User: A phenylalanine in a loop of the bacterial RelE/StbE replicon stabilization toxin sits between the two chains of this antibody Fv design.

Target: MFDFQIAETKNFQKIKQSIDKNVYDKIVNIVYPQLRSNPYFGTNIKKLKGKFEGYYRYRVGNYRLFYLIEDEKVLIVVTDFRHRQNAYG

Starting design: VH: QVKLQQSGAEFVKAGASVKLSCKTSGYNFTNSTMHWVKQSPGQGLEWIGEIITVIDLTNYNQKFKGKATLTVDKSSSTAYMHLNSLTSEDSAVYYCTSDYRLNFSWGQGTTVTVSS VL: DIELTQSPLSLPVSLGDQASISCTSSQSLDDEYDEASLHWYLQKPGQSPKLLIYTTSDRYSGVPDRFSGSGSGTDFTLKISRVEAADLGIYFCSQADDGTKTFGGGTKLEIK

Predicted structure:
Amino acid sequence: MFDFQIAETKNFQKIKQSIDKNVYDKIVNIVYPQLRSNPYFGTNIKKLKGKFEGYYRYRVGNYRLFYLIEDEKVLIVVTDFRHRQNAYG
Amino acid sequence: QVKLQQSGAEFVKAGASVKLSCKTSGYNFTNSTMHWVKQSPGQGLEWIGEIITVIDLTNYNQKFKGKATLTVDKSSSTAYMHLNSLTSEDSAVYYCTSDYRLNFSWGQGTTVTVSS
Amino acid sequence: DIELTQSPLSLPVSLGDQASISCTSSQSLDDEYDEASLHWYLQKPGQSPKLLIYTTSDRYSGVPDRFSGSGSGTDFTLKISRVEAADLGIYFCSQADDGTKTFGGGTKLEIK
Repeated sequence: MFDFQIAETKNFQKIKQSIDKNVYDKIVNIVYPQLRSNPYFGTNIKKLKGKFEGYYRYRVGNYRLFYLIEDEKVLIVVTDFRHRQNAYG
Repeated sequence: QVKLQQSGAEFVKAGASVKLSCKTSGYNFTNSTMHWVKQSPGQGLEWIGEIITVIDLTNYNQKFKGKATLTVDKSSSTAYMHLNSLTSEDSAVYYCTSDYRLNFSWGQGTTVTVSS
Repeated sequence: DIELTQSPLSLPVSLGDQASISCTSSQSLDDEYDEASLHWYLQKPGQSPKLLIYTTSDRYSGVPDRFSGSGSGTDFTLKISRVEAADLGIYFCSQADDGTKTFGGGTKLEIK
């Protein structure tokens, strides 16, 4: 069974340019290892519904990291990073 | 096949410490998260905490901070839980459980009996 | 802390009956855009718990379709459409929200 790989969309790459280094270091060093081990479940992970059906989010303090799981490709696609106040707007 | 084999029953005196083990096979232990759960007499279940193996990061239920310490040995694919300052209220069955993708596996449980 | 209350504590049934088990949360487990991380386990005598349903309604691999989960907000239900002897034991709900996991107190499914 292969480990999941992380891919970042062009949208996330743009957002990454404005993320504090400390926050991005937490994403890479804490969040990504957890997602590689289990992107479906975790104490900070929620499956989304409605207009965001098919997405998951990981809670990073007051922020939400959005991602898709391409299970057949064993791939996690990180798409967005938003503050909780406008995460779903 | 994923397998979690827990260490044998412990019979210990109040005030002592115990270290429980959970040996794993059949999956990528390093890229997994191990959880520990206490089952008290009367069958209540309590989450003790988790350890994210790749980075040795622990998260504890506040109730068990200071009581439990979670560690891993990556070379032997084994998780450990150390319980200190045991009292009769620590007498329970303790489970390790691994969340690896959509594979959910529980160990067989280790019974800890604390005598006064 | 989020508390989960299960009802009934004991559920006597005849084989072939439908069974329904309730799990009520002290606060909402979902919102407009989030699914509840509410799971159901079966613990048979002398065994460790085994996952049946995850994320409210998704059946775990190998779980028969006579098991179904539903609910939202604070109220969640596990149904068994035709109880078999292998279904007897204690059922627990659990939640994983706000960085913690908690469990319900259990419901014993037993023969009348």

How is it held?

Expert: That residue, F41, lies against VH L102 and F104 and VL H39 and Y54, numbering sequentially along each chain. VH also reaches the target's N-terminus and a helix, while VL meets a lysine-rich stretch. All structures and binding outcomes here are computed, and none is measured. Each mutant is compared with the parent, the best design so far.

User: What does VH N31D do? N31, in CDR-H1, hydrogen-bonds to target D3.

Expert: It is predicted to destabilize the complex. The hydrogen bond gives way to a carboxylate close to target D3, and repulsion between the like charges is the likely cost.

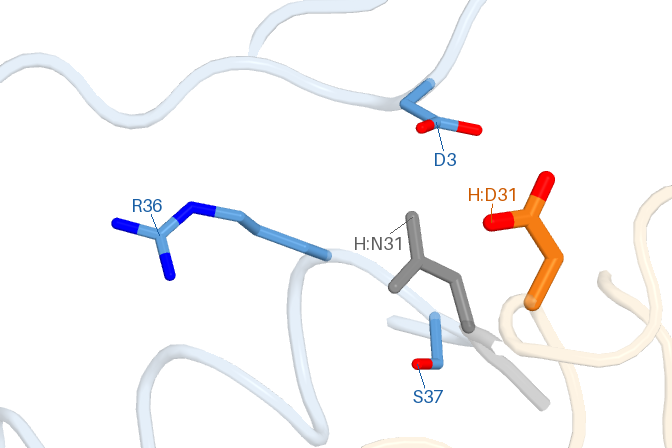
VH N31D near target D3, R36 and S37, with the old side chain gray, the new one orange and target residues blue. Here and below, any dashes link polar atoms that lie close in one sampled model; only those that persist from model to model count as bonds in the text.

User: What about VL Y54L with VL D97Y? Framework Y54 rests on target F41, and D97, in CDR-L3, forms a salt bridge with target K46.

Expert: The calculation strongly disfavors this mutant. No reliable binding arrangement emerges, so its contacts cannot be described. Losing an aromatic partner, losing a charge pair or adding bulk could each be responsible.

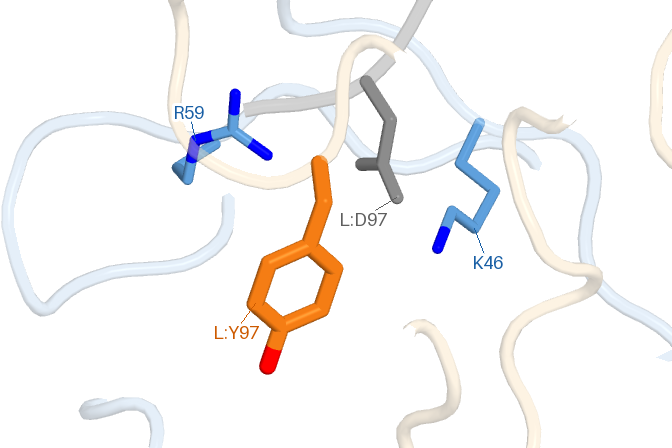
VL D97Y with target K46 and R59.

User: VH R101, in CDR-H3, lies against target F4 and hydrogen-bonds to the F2 backbone, while its own backbone bonds to target S37 and N38. How does R101M fare?

Expert: It scores below the parent. Methionine preserves the F4 packing and the bonds made by the main chain, but its side chain cannot donate a hydrogen bond to target F2, which probably matters.

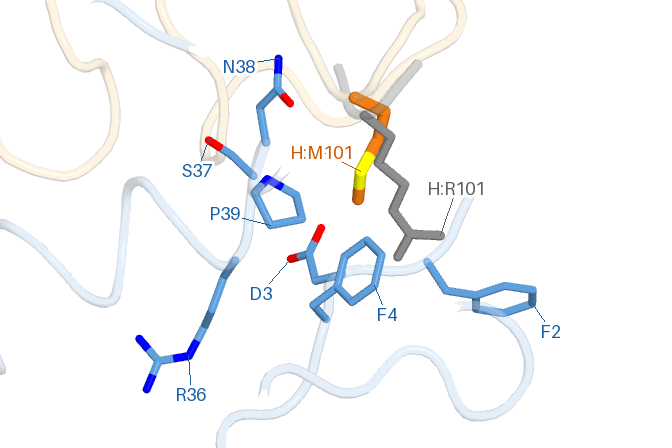
VH R101M among target F2, F4, S37 and N38.

User: And VH L102K, where the leucine sits against target Y40 and F41?

Expert: This substitution is predicted to stabilize the complex and enters the parent. Lysine still touches both rings, plausibly through its long hydrocarbon stem. VH R101 now reaches target Y40 and VL D97 pairs with target R59, although VL H39 leaves F41. The benefit may come from these wider adjustments.

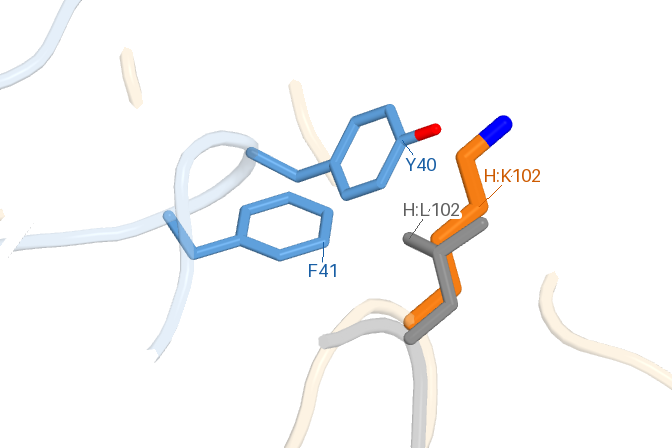
VH L102K beside target Y40 and F41.

User: Suppose VH I55S is combined with VL D98S. I55, in CDR-H2, touches target P33, and D98, in CDR-L3, shares a backbone hydrogen bond with target T43.

Expert: Together they are predicted to be harmful. Neither serine keeps a stable contact, and the salt bridge from VL D34 to target R57 disappears. Serine is probably too small and polar to cover P33, but the two effects cannot be separated.

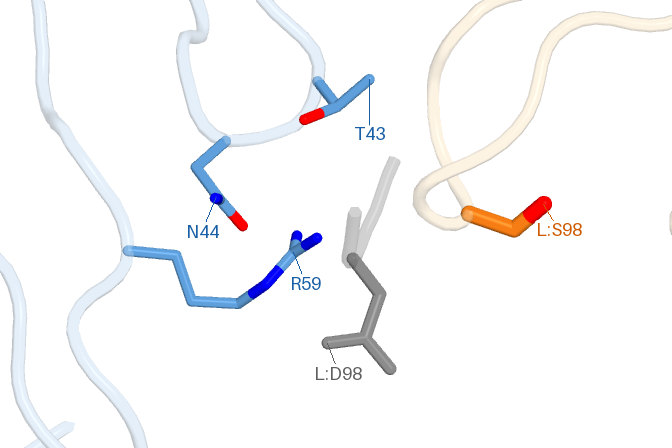
VL D98S with target T43, N44 and R59.

User: In CDR-L2, VL T55 only grazes target F41 in this parent. What happens with T55A?

Expert: The mutant scores below the parent. Alanine makes no lasting contact, and the links from VH R101 to target Y40 and VL D97 to target R59 are lost. Threonine may help seat the chain, though its faint contact explains little.

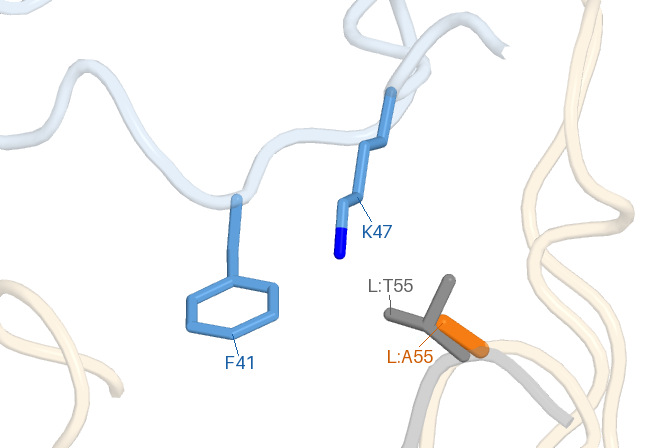
VL T55A near target F41 and K47.

User: How about VL A96P, in CDR-L3, where alanine nestles against target T43?

Expert: Proline is disfavored by the calculation. It only brushes T43, and VH E50 loses a hydrogen bond to that same target residue. The rigid ring may distort the loop's fit around the threonine.

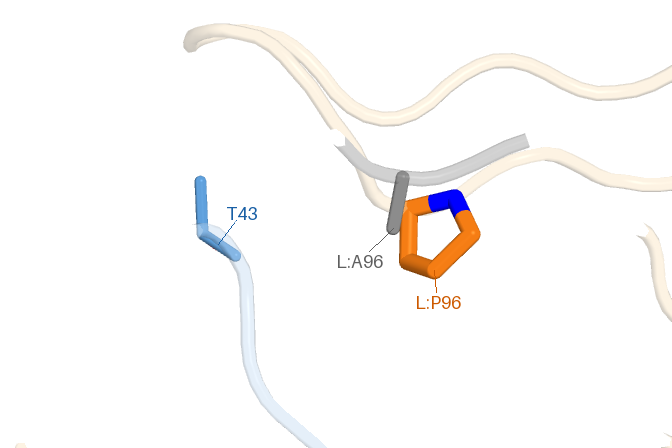
VL A96P next to target T43.

User: Take VL E35Y with VL D98N. E35, in CDR-L1, lies along target K47 and K49 and bonds backbone to backbone with K47. D98 does likewise with target T43.

Expert: The pair is predicted to be helpful, and both are carried forward. The backbone bonds survive, while tyrosine adds packing on target L48 and a hydrogen bond to target E53. Its ring suits the lysine stems and its hydroxyl suits a carboxylate that glutamate might repel. Still, neither substitution appears alone, so the credit cannot be divided.

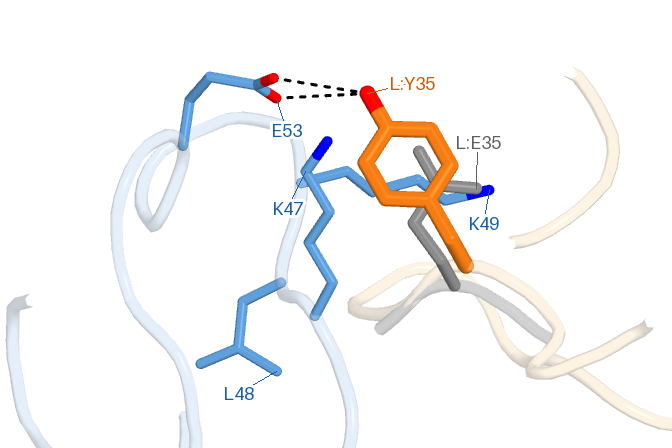
VL E35Y with target K47, L48, K49 and E53.

User: What of VH N28R with VL Y33W? Both are in CDR1 loops. N28 hydrogen-bonds to target D3, while Y33 touches target F52 and Y88 and shares a backbone bond with target K49.

Expert: The combination is predicted to be harmless but no improvement, so the parent stays. Arginine forms a salt bridge with D3 and bonds to the target M1 backbone, and tryptophan extends onto target G50 and K51. However, VH R101 loses its backbone bond with target S37 and VH N31 packs less on D3, so gains and losses may cancel.

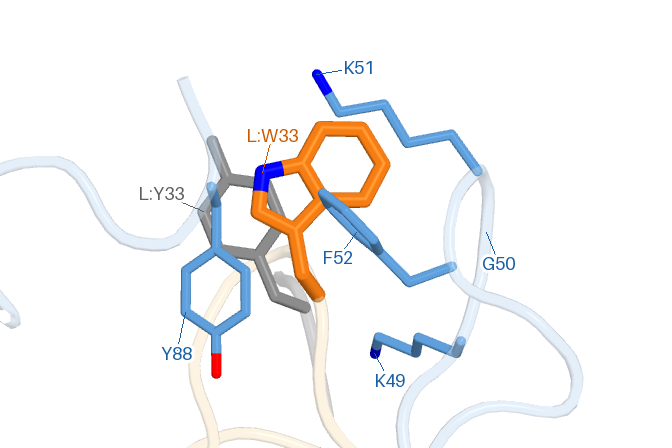
VL Y33W among target K49, G50, K51, F52 and Y88.

User: VL K101, in CDR-L3, leans on target T43. What does K101M do?

Expert: It scores above the parent and is kept. Methionine has no consistent target contact, but VH R101 gains packing on target V74 and VL H39 returns to target F41. Removing a positive charge near a basic surface may help, though the contacts do not establish that.

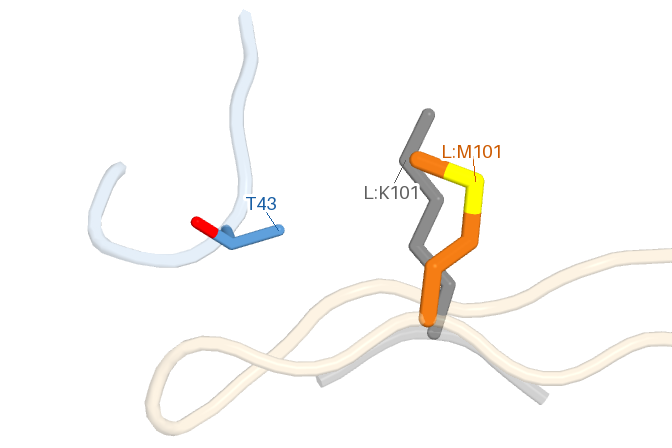
VL K101M near target T43.

User: And VL L29P? The backbone of this CDR-L1 leucine hydrogen-bonds to target K46.

Expert: It is predicted to destabilize the complex severely. Proline makes no dependable contact, and the pose shifts, bringing VL D31 to target R64 and Y88. Proline restricts the main chain and lacks an amide hydrogen, so it probably disrupts the loop shape that meets K46.

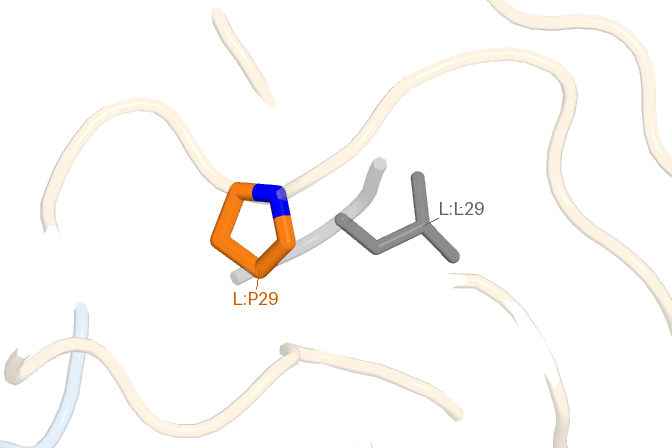
VL L29P, with the old binder superimposed on the new pose and no target residue near enough to draw.

User: Consider VH E50S with VL D58Y. E50, in CDR-H2, skims target Q34 and T43, and D58, in CDR-L2, forms a salt bridge with target K47.

Expert: The calculation disfavors this mutant. Serine falls out of contact, and tyrosine lies against K47 without pairing with its charge. The shorter VH side chain, the bulkier VL one or both could be the cause.

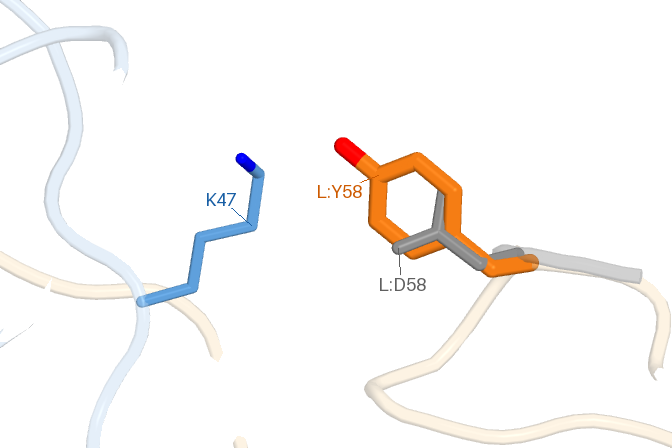
VL D58Y beside target K47.

User: VH S32, in CDR-H1, has only a light contact with target S37. How does S32E compare?

Expert: It is predicted to be harmful. Glutamate touches S37 no more firmly, while VH N28 loses its bond to target D3, VH I55 leaves target I30 and VH D99 loses packing on target N38. A larger, charged side chain may unsettle the neighboring loops.

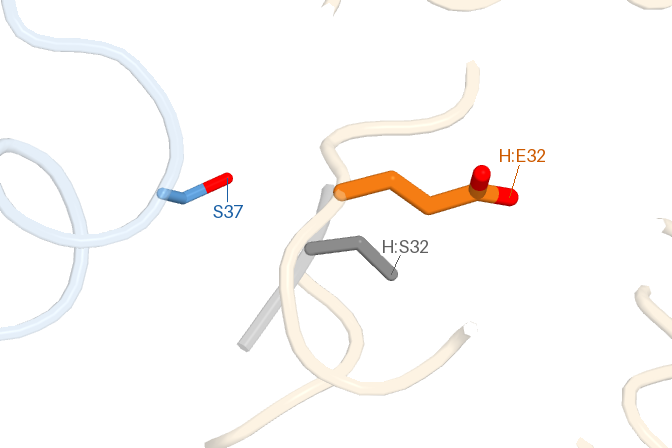
VH S32E near target S37.

User: What about VL D58T, at the aspartate paired with target K47?

Expert: It scores about level with the parent, which keeps D58. Threonine has no persistent contact, so the salt bridge seems dispensable. That suggests the E50S and D58Y mutant suffers from something beyond losing this charge pair.

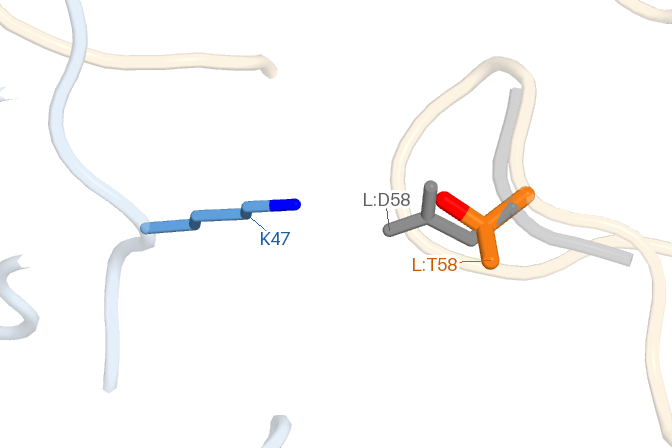
VL D58T with target K47.

User: In this parent, VH I55 covers target I30 and P33. What does I55P do?

Expert: Proline is predicted to destabilize the complex. It just brushes target N29 and I30, while VH V54 loses target P33 and VH T33 loses a hydrogen bond to target S37. This helix face seems to need a larger hydrophobic side chain, consistent with the mutant containing I55S.

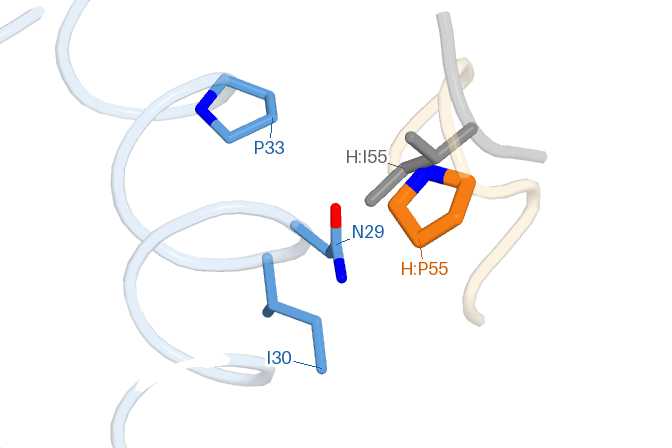
VH I55P near target N29, I30 and P33.

User: And VH R101K with VL T55V? R101 now touches target M1, F4 and V74 and bonds to the backbones of target F2 and S37. T55 rests on target K47.

Expert: This mutant scores below the parent. Valine retains the K47 contact. Lysine keeps the F2 and S37 bonds and touches target D3 and F4, but loses M1 and V74. Arginine's broad, flat tip may fill the site better, although losing the threonine hydroxyl could also contribute.

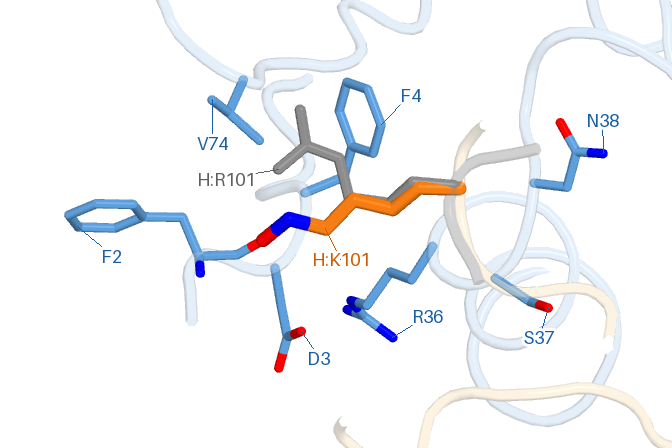
VH R101K among target F2, D3, F4, S37 and V74.

User: Which design comes out best overall?

Expert: The one carrying VH L102K and VL E35Y, D98N and K101M. It scores far above the starting design, with a confidently predicted interface.

Final design: VH: QVKLQQSGAEFVKAGASVKLSCKTSGYNFTNSTMHWVKQSPGQGLEWIGEIITVIDLTNYNQKFKGKATLTVDKSSSTAYMHLNSLTSEDSAVYYCTSDYRKNFSWGQGTTVTVSS VL: DIELTQSPLSLPVSLGDQASISCTSSQSLDDEYDYASLHWYLQKPGQSPKLLIYTTSDRYSGVPDRFSGSGSGTDFTLKISRVEAADLGIYFCSQADNGTMTFGGGTKLEIK

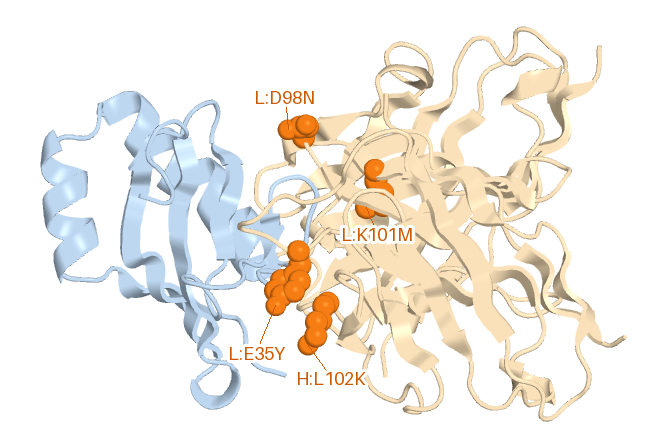
The final complex, with the target pale blue, the binder pale orange and the side chains that differ from the start as orange spheres.

User: What does this target want from a binder?

Expert: The predictions favor enclosing target F41 with rings, from VH F104 and VL H39 and Y54, and with lysine over leucine at VH 102. Around the target's N-terminus they favor arginine at VH 101, which combines packing with hydrogen bonding, and a neutral amide at VH 31 facing D3. Target I30 and P33 suit a substantial hydrophobic side chain such as VH I55.

From target T43 to K49, the modelled interface relies heavily on backbone hydrogen bonds from CDR-L1 and CDR-L3. The favored side chains there are tyrosine at VL 35 together with asparagine at VL 98, alanine at VL 96, threonine at VL 55 and uncharged methionine at VL 101. Salt bridges are no guarantee of predicted gain, and the one from VL D58 appears optional.

The calculations argue against acidic residues at VH 31 and 32, against replacing VL Y54 and D97 together with leucine and tyrosine, and against proline at VH 55, VL 96 and especially VL 29.